# Substitutions in a helical minibinder against a plant glutaredoxin

## The target surface

The surface considered here belongs to a glutaredoxin from flowering plants (Mesangiospermae). It spans several helices and the loops between them, and mixes aromatic, polar and charged side chains.

Target sequence: MIYMKGIPEAPRCGFSALAVRVLNEYGVPISARNILENPELKSGVKAFSNWPTFPQIFIKGEFIGGSDIILNMHQSGELKEKLKDLAAETNTEGTS

Starting sequence of the 93-residue minibinder: PSAARRMVNRILNLIRGSPYFNEIVRTFRDWRRRYGRKYSLEIWALRFLEIIVEIFDDNKDYKEAKELERIALRIYMDPERLEVLAEFVKTLQ

Backbone model:
């Protein structure tokens, strides 16, 4: 899940666009919510994650971070390992 | 003075001239106090750039937020510029 400014097809912020671009490298499905359309969602996600900026990326229900963390994990190879199970789940759905 | 230092000084001067500078610094210091030992200074420099844009956006100063975003991303993606910013960020403790 990514909470972002805009949608993956039309990001409204360069940081949100960067996060989507990084995630797309892995070919995993992206669940996204556009926080610009719902001010209560924007405030609620900040309060839940206790984090002041967008995008906010959650993997398997865990808050991972924003663009800064996801880019760093991508460059280190750590993101590939984190997303590996999601790619496997996608393959399982595709074979059924 | 290097091109990297000039670019970093550009965004710092823009935020210092804005009504939000104190809010940006306070927000950054609150988050660094909470998580500072977990993350490197370079990561905190990246987060400083994100906080700048978010605070302008949260205050509905969308035109300036967009201009600052453009500058911030040029620093964000350049390790030399990011290191220069990290020197300033270190002083905010």
């Amino acid at each position: 899940m990514i909470y972002m400014k805009g949608i993956p097809e039309a990001p409204r912020c360069g940081f949100s666009a960067l996060a989507v671009r990084v995630l797309n490298e892995y070919g995993v499905p992206i669940s996204a919510r556009n926080i610009l359309e719902n001010p209560e969602l924007k405030s609620g996600v900040k309060a839940f994650s206790n984090w002041p900026t967008f995008p906010q990326i959650f993997i398997k229900g865990e808050f991972i971070g924003g663009s800064d963390i996801i880019l760093n994990m991508h460059q280190s190879g750590e993101l590939k390992e984190k997303l590996k199970d999601l790619a496997a789940e996608t393959n399982t759905e595709g074979t059924s | 003075p290097s091109a990297a230092r000039r670019m970093v000084n550009r965004i710092l001067n823009l935020i210092r001239g804005s009504p939000y500078f104190n809010e940006i610094v306070r927000t950054f210091r609150d988050w660094r106090r909470r998580y500072g030992r977990k993350y490197s200074l370079e990561i905190w420099a990246l987060r400083f750039l994100e906080i700048i844009v978010e605070i302008f956006d949260d205050n509905k100063d969308y035109k300036e937020a967009k201009e600052l975003e453009r500058i911030a991303l040029r620093i964000y993606m350049d390790p030399e510029r990011l290191e220069v910013l990290a020197e300033f960020v270190k002083t905010l403790q």

Nothing here is measured in the laboratory: structures and outcomes alike are computed. Each round alters the parent, meaning the best design so far, and substitutions are always in the binder.

## Helix 3 and its neighbours

In round 1, Leu49 to Ile with Glu69 to Gln gives what is predicted to be a worse binder. The positions lie in helices 3 and 4, respectively. Neither parent nor variant is placed reliably on the target, so contacts cannot explain the decline. Both substitutions are dropped.

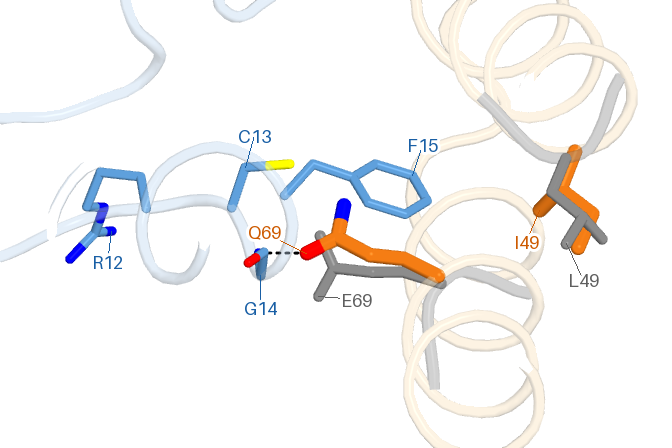
Leu49 to Ile and Glu69 to Gln, with old side chains in gray, new ones in orange and target Arg12, Cys13, Gly14 and Phe15 in blue. Here and below, any dashes link polar atoms that lie close in one sampled model; only those that persist from model to model count as bonds in the text.

In round 2, predicted affinity following Glu54 to Arg and Asp57 to Glu stays near the parent's. These helix 3 substitutions reverse one charge and lengthen an acidic side chain. With the binding mode still uncertain, the tie says little about either position, and the parent stays.

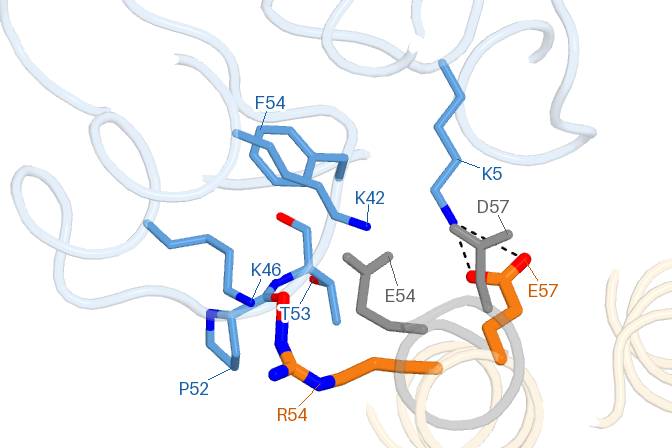
Glu54 to Arg and Asp57 to Glu, with target Lys5, Lys42, Lys46 and Thr53.

In round 3, Leu46 to Gln greatly boosts predicted affinity. The binder now takes a well-defined position, with Gln46 of helix 3 resting against target Asp68. A polar amide plausibly suits the edge of a carboxylate better than leucine, which would shield the charge from water without compensation. This variant becomes the parent.

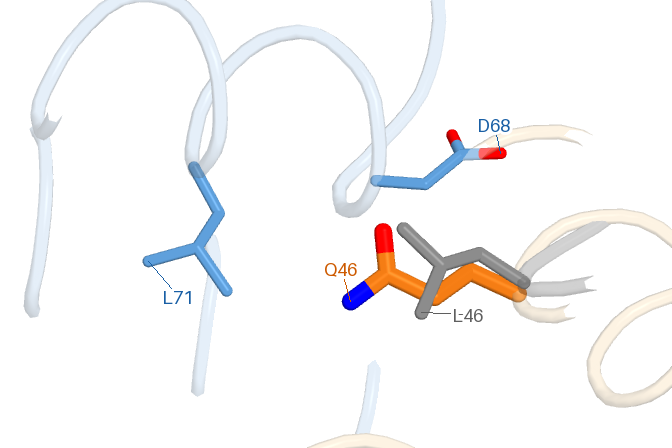
Leu46 to Gln, with target Asp68 and Leu71.

Round 4 considers Glu54 to Lys, which lowers predicted affinity relative to the new parent. Glu54 forms salt bridges with target Lys5 and Lys46 and lies against target Thr53. Lysine keeps only the threonine contact, and binder Arg47 loses its hydrogen bond to that residue. Placing a positive charge among the target's lysines is the likely cost, so Glu54 stays.

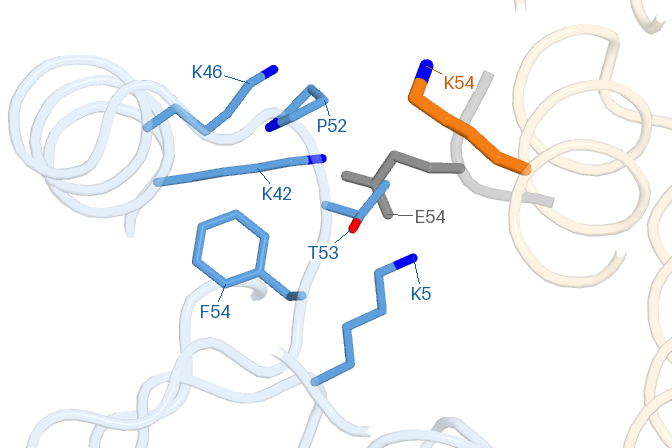
Glu54 to Lys, with target Lys5, Lys42, Lys46 and Thr53.

For the round 5 variant, Arg32 to Leu with Glu69 to Asp, we expect stronger binding than the parent's. Position 32, in helix 2, has no lasting target contact in either form, and both acids at 69 hydrogen-bond to the backbone of target Gly14. Binder Glu54 gains a hydrogen bond to the backbone of target Phe54, while binder Glu50 and Tyr76 lose theirs to target Ser67. Neither substitution can be credited alone, and both are carried forward.

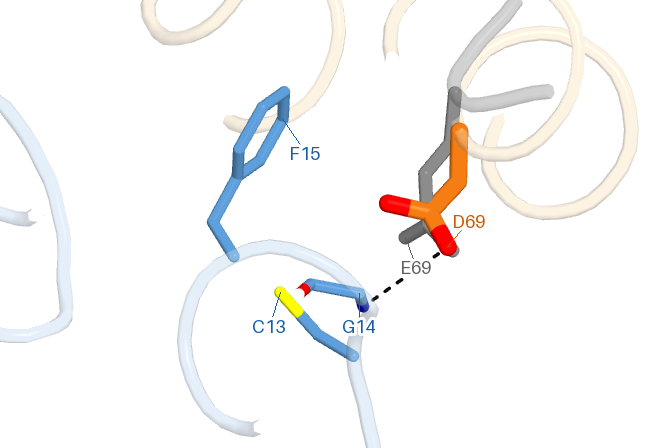
Glu69 to Asp, with target Cys13, Gly14 and Phe15.

## Contacts with the target's helices and the Asn50 loop

In round 6, Ile43 to Asn is predicted to make a far worse binder. Ile43, in helix 3, sits against target Asn72, and asparagine replaces that packing with a hydrogen bond. The bond may not repay the loss of a bulky nonpolar side chain, since both amides can already bond to water. The parent is retained.

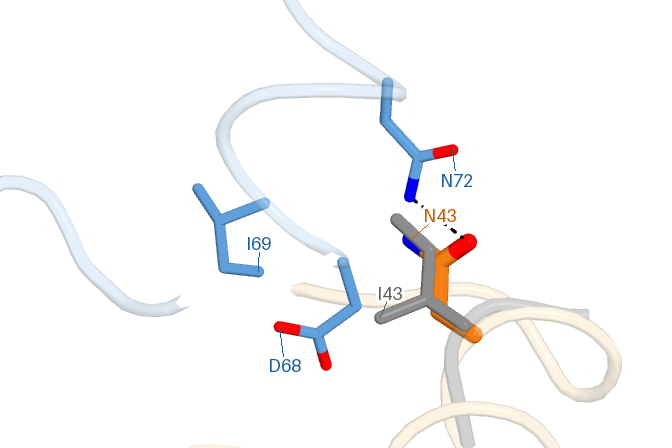
Ile43 to Asn, with target Asp68, Ile69 and Asn72.

In round 7, modelled affinity following Tyr76 to Arg falls sharply from the parent's. From helix 4, tyrosine lies against target Phe15, Leu18 and Asp68 and hydrogen-bonds to the Asp68 backbone. Arginine contacts target Leu71 instead, and binder Met77 loses target Leu18. A ring seems to fit this partly hydrophobic patch better than a flexible, charged chain. Tyr76 stays.

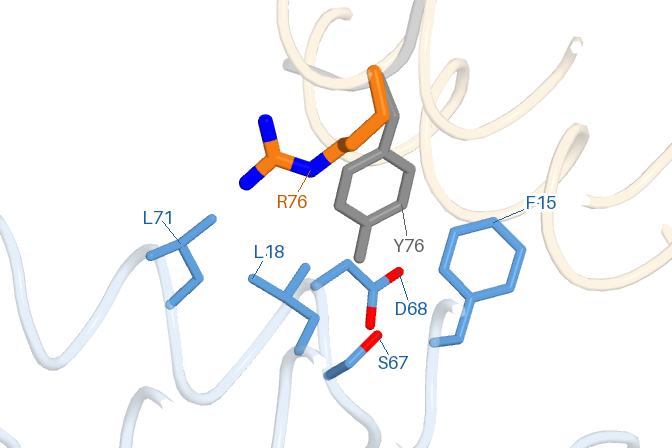
Tyr76 to Arg, with target Phe15, Leu18, Asp68 and Leu71.

In round 8, Arg34 to Lys compromises predicted affinity. Arg34, in helix 2, only grazes target Asn50, whereas lysine keeps the charge and forms a hydrogen bond to it. The contacts do not account for the decline, and the substitution is dropped.

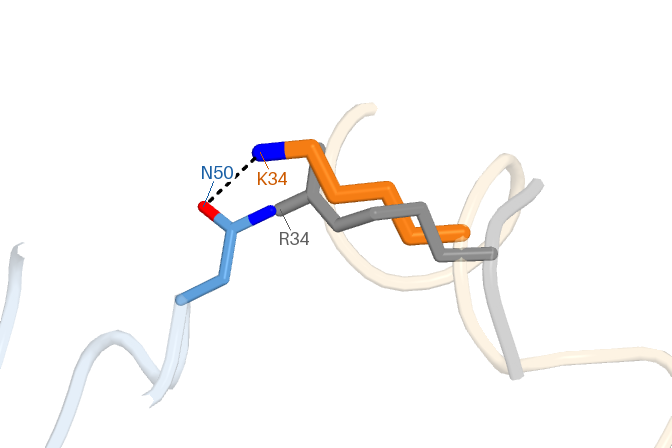
Arg34 to Lys, with target Asn50.

Round 9 takes Ala72 to Met, and predicted affinity is much lower than the parent's. Ala72, in helix 4, brushes target Phe15. Methionine finds no stable target contact, and binder Met77 again loses target Leu18. There may be too little room here for a large side chain, so alanine is kept.

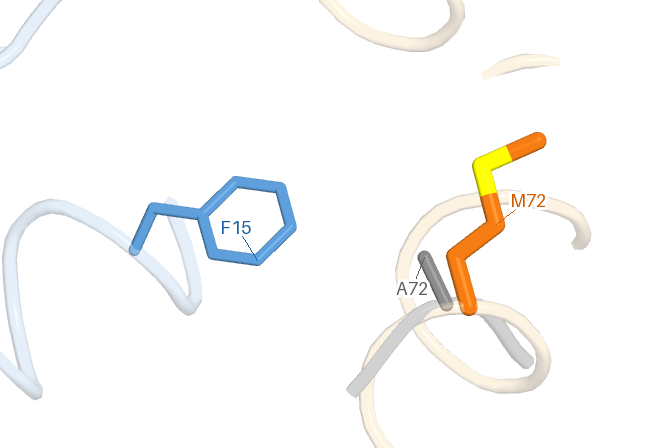
Ala72 to Met, with target Phe15.

For the round 10 variant, Ile43 to Thr with Ile51 to Leu, we expect far weaker binding than the parent's. These helix 3 isoleucines rest on target Asn72 and Pro52, respectively, and without them the binder has no reliable placement. Lost nonpolar bulk at 43 would agree with round 6, but the substitutions cannot be separated. Neither is kept.

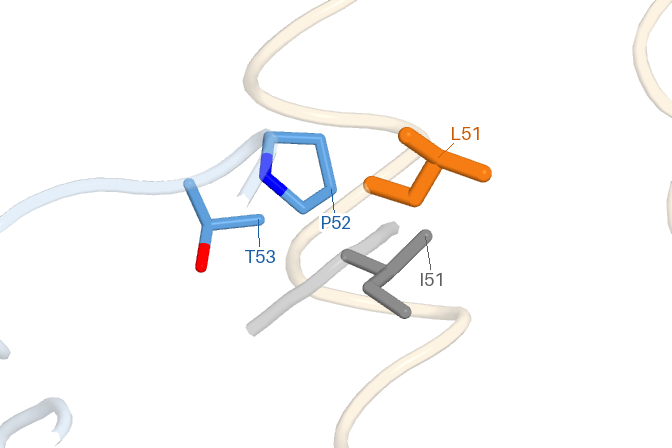
Ile51 to Leu, with target Pro52 and Thr53.

## Around target Asp68 and the lysine cluster

In round 11, Arg47 to Gln with Tyr76 to His is predicted to be a roughly neutral change. In helix 3, Gln47 preserves arginine's packing against target Trp51 and hydrogen bond to target Thr53, while a backbone hydrogen bond replaces the salt bridge to target Asp68. His76 still meets target Phe15 and Asp68, but lacks tyrosine's hydrogen bond and its contact with target Leu18. A smaller ring may suffice, or new packing by binder Trp31, Tyr39 and Ile43 may compensate. The parent is unchanged.

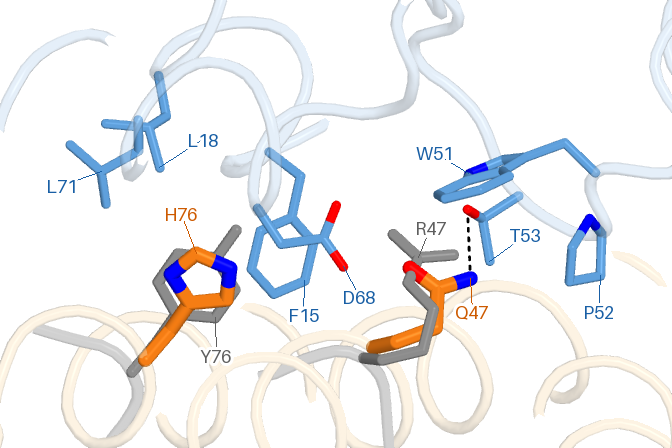
Arg47 to Gln and Tyr76 to His, with target Phe15, Leu18, Trp51, Thr53 and Asp68.

In round 12, computed affinity following Asp58 to Pro and Tyr76 to Lys drops far below the parent's. Asp58 forms salt bridges with target Lys42 and Lys46, whereas proline merely skims target Lys5 and Arg12 and may distort helix 3. Binder Asp57 also loses its bridge to target Lys5. Lys76 keeps tyrosine's packing partners but loses its hydrogen bond. Either substitution could be responsible, and both are discarded.

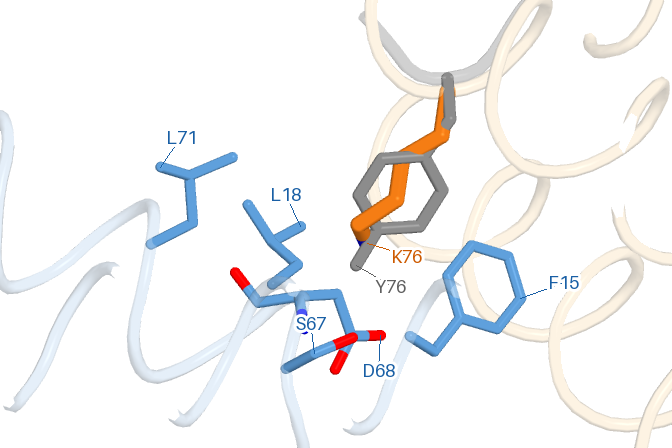
Tyr76 to Lys, with target Phe15, Leu18 and Asp68.

## The target loop from Asn50 to Thr53

In round 13, Trp31 to Val severely compromises predicted affinity. Trp31, in helix 2, lies against target Trp51, and with valine the binding mode becomes uncertain. Valine probably cannot replace the broad indole surface, and its branched shape is also less favorable in a helix. Trp31 stays.

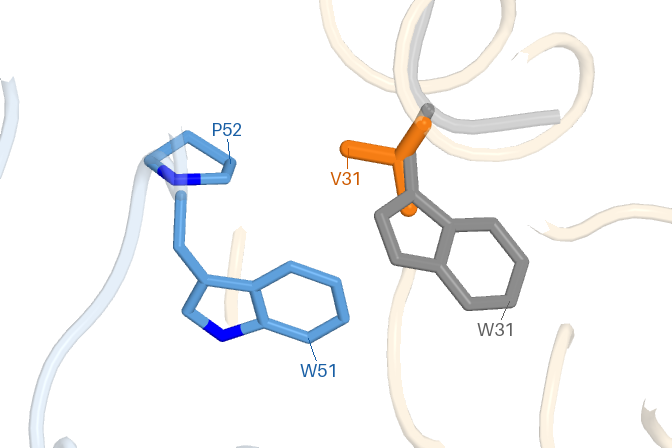
Trp31 to Val, with target Trp51 and Pro52.

Round 14 considers Arg34 to Glu, which greatly lowers predicted affinity relative to the parent. Both residues make only glancing contact with target Asn50. Elsewhere some packing is gained, but binder Tyr76 loses its hydrogen bond to target Asp68, and binder Met77 loses target Leu18. Taken with round 8, this suggests that arginine's charge and shape both matter, perhaps within the binder, although the local contact does not show how. Arg34 is retained.

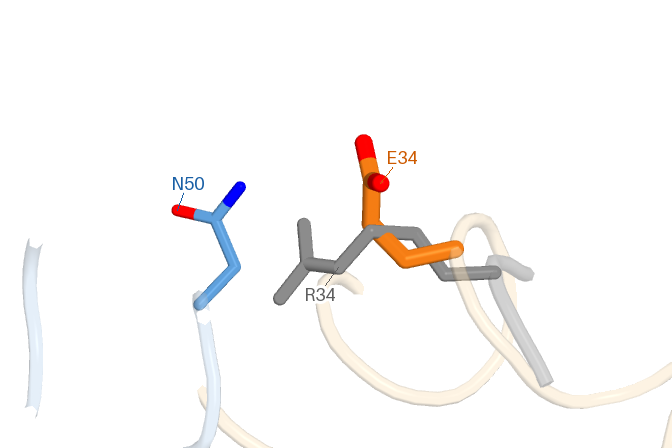
Arg34 to Glu, with target Asn50.

For the round 15 variant, Tyr39 to Leu with Ile51 to Leu, we expect much weaker binding than the parent's. Tyr39, in a binder loop, rests on target Ile69, a contact that leucine does not sustain. Leu51 still meets target Pro52, but binder Thr27 no longer does, and binder Arg47 loses its hydrogen bond to target Thr53. Leu51 appears here and in round 10 but never alone, so its share is unresolved. The parent stays.

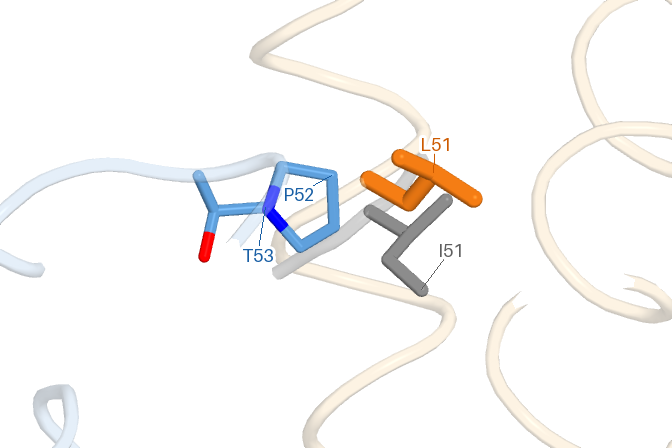
Ile51 to Leu, with target Pro52 and Thr53.

## Near target Phe15 and Asp68

In round 16, Leu49 to Phe yields a far worse predicted binder. Either side chain, in helix 3, makes only marginal contact with target Phe15, but in the variant binder Tyr76 loses its hydrogen bond to the backbone of target Asp68. The ring may disturb packing between the binder's own helices. Leu49 is kept.

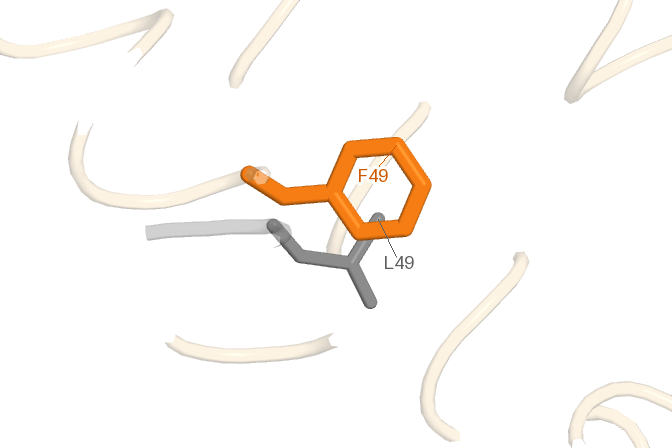
Leu49 to Phe, with no target residue near enough to be drawn.

In round 17, predicted affinity following Gln46 to Tyr decreases steeply from the parent's. Tyrosine contacts target Asp68 as glutamine does, but binder Met77 parts from target Leu18. Since leucine also fares poorly here, the site appears to prefer a slender polar side chain to a largely hydrophobic one. Gln46 remains.

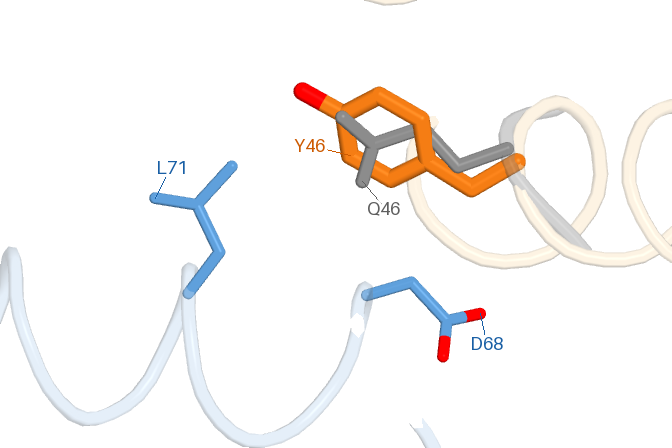
Gln46 to Tyr, with target Asp68 and Leu71.

In round 18, Ala72 to Leu heavily compromises predicted affinity. Alanine's light contact with target Phe15 disappears and leucine gains no steady partner, although binder Arg47 and Ile51 now lie against target Thr53. As with methionine, crowding is a plausible cause, and the substitution is dropped.

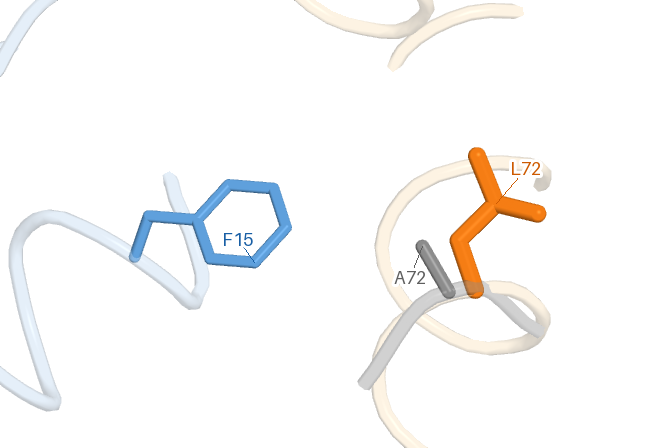
Ala72 to Leu, with target Phe15.

## The interface as a whole

The best design is the round 5 variant, which carries Leu46 to Gln, Arg32 to Leu and Glu69 to Asp. It is predicted to bind far better than the starting design, and its interface is modelled with confidence.

Final sequence: PSAARRMVNRILNLIRGSPYFNEIVRTFRDWLRRYGRKYSLEIWAQRFLEIIVEIFDDNKDYKEAKELDRIALRIYMDPERLEVLAEFVKTLQ

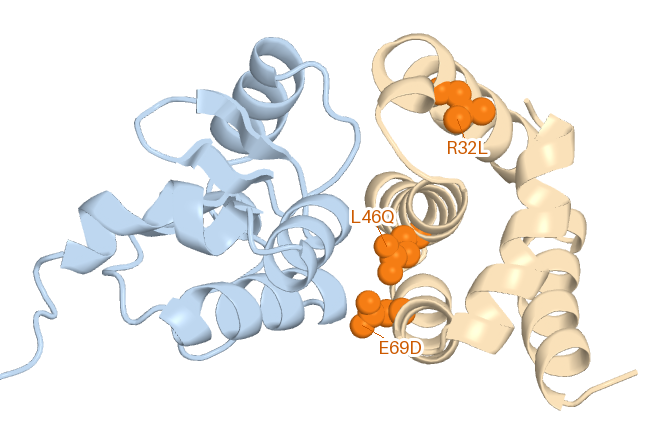
The final complex, with the target in pale blue, the binder in pale orange and side chains that differ from the start as orange spheres.

The predictions favor a binder whose helix 3 matches the target's charges. Acidic Glu54, Asp57 and Asp58 face the cluster of target Lys5, Lys42 and Lys46. Beside target Asp68, glutamine at 46 gives the only gain traced to a single substitution. Binder Arg47 links target Asp68 to the Trp51 loop, although its salt bridge appears dispensable when Gln47 and His76 come together.

They also favor rings against the target's hydrophobic patches. Binder Trp31, accompanied by Tyr35, covers target Trp51. Binder Tyr76 lies against target Phe15 and Leu18, a patch it shares with binder Val53, Leu73 and Met77, none of which is varied. Isoleucine is preferred at binder position 43, alanine at 72, leucine at 49 and arginine at 34. Binder Tyr39, Ile51, Leu32 and Asp69 are worth keeping, though, like Asp58, they are tested only in pairs.

The predictions disfavor lysine at 54, leucine or tyrosine at 46, a small residue at 31, smaller polar residues at 43, flexible positive chains at 76, and added bulk at 49 or 72. Against this target, a new hydrogen bond need not improve predicted binding, and a position that hardly meets the surface is not necessarily free to change.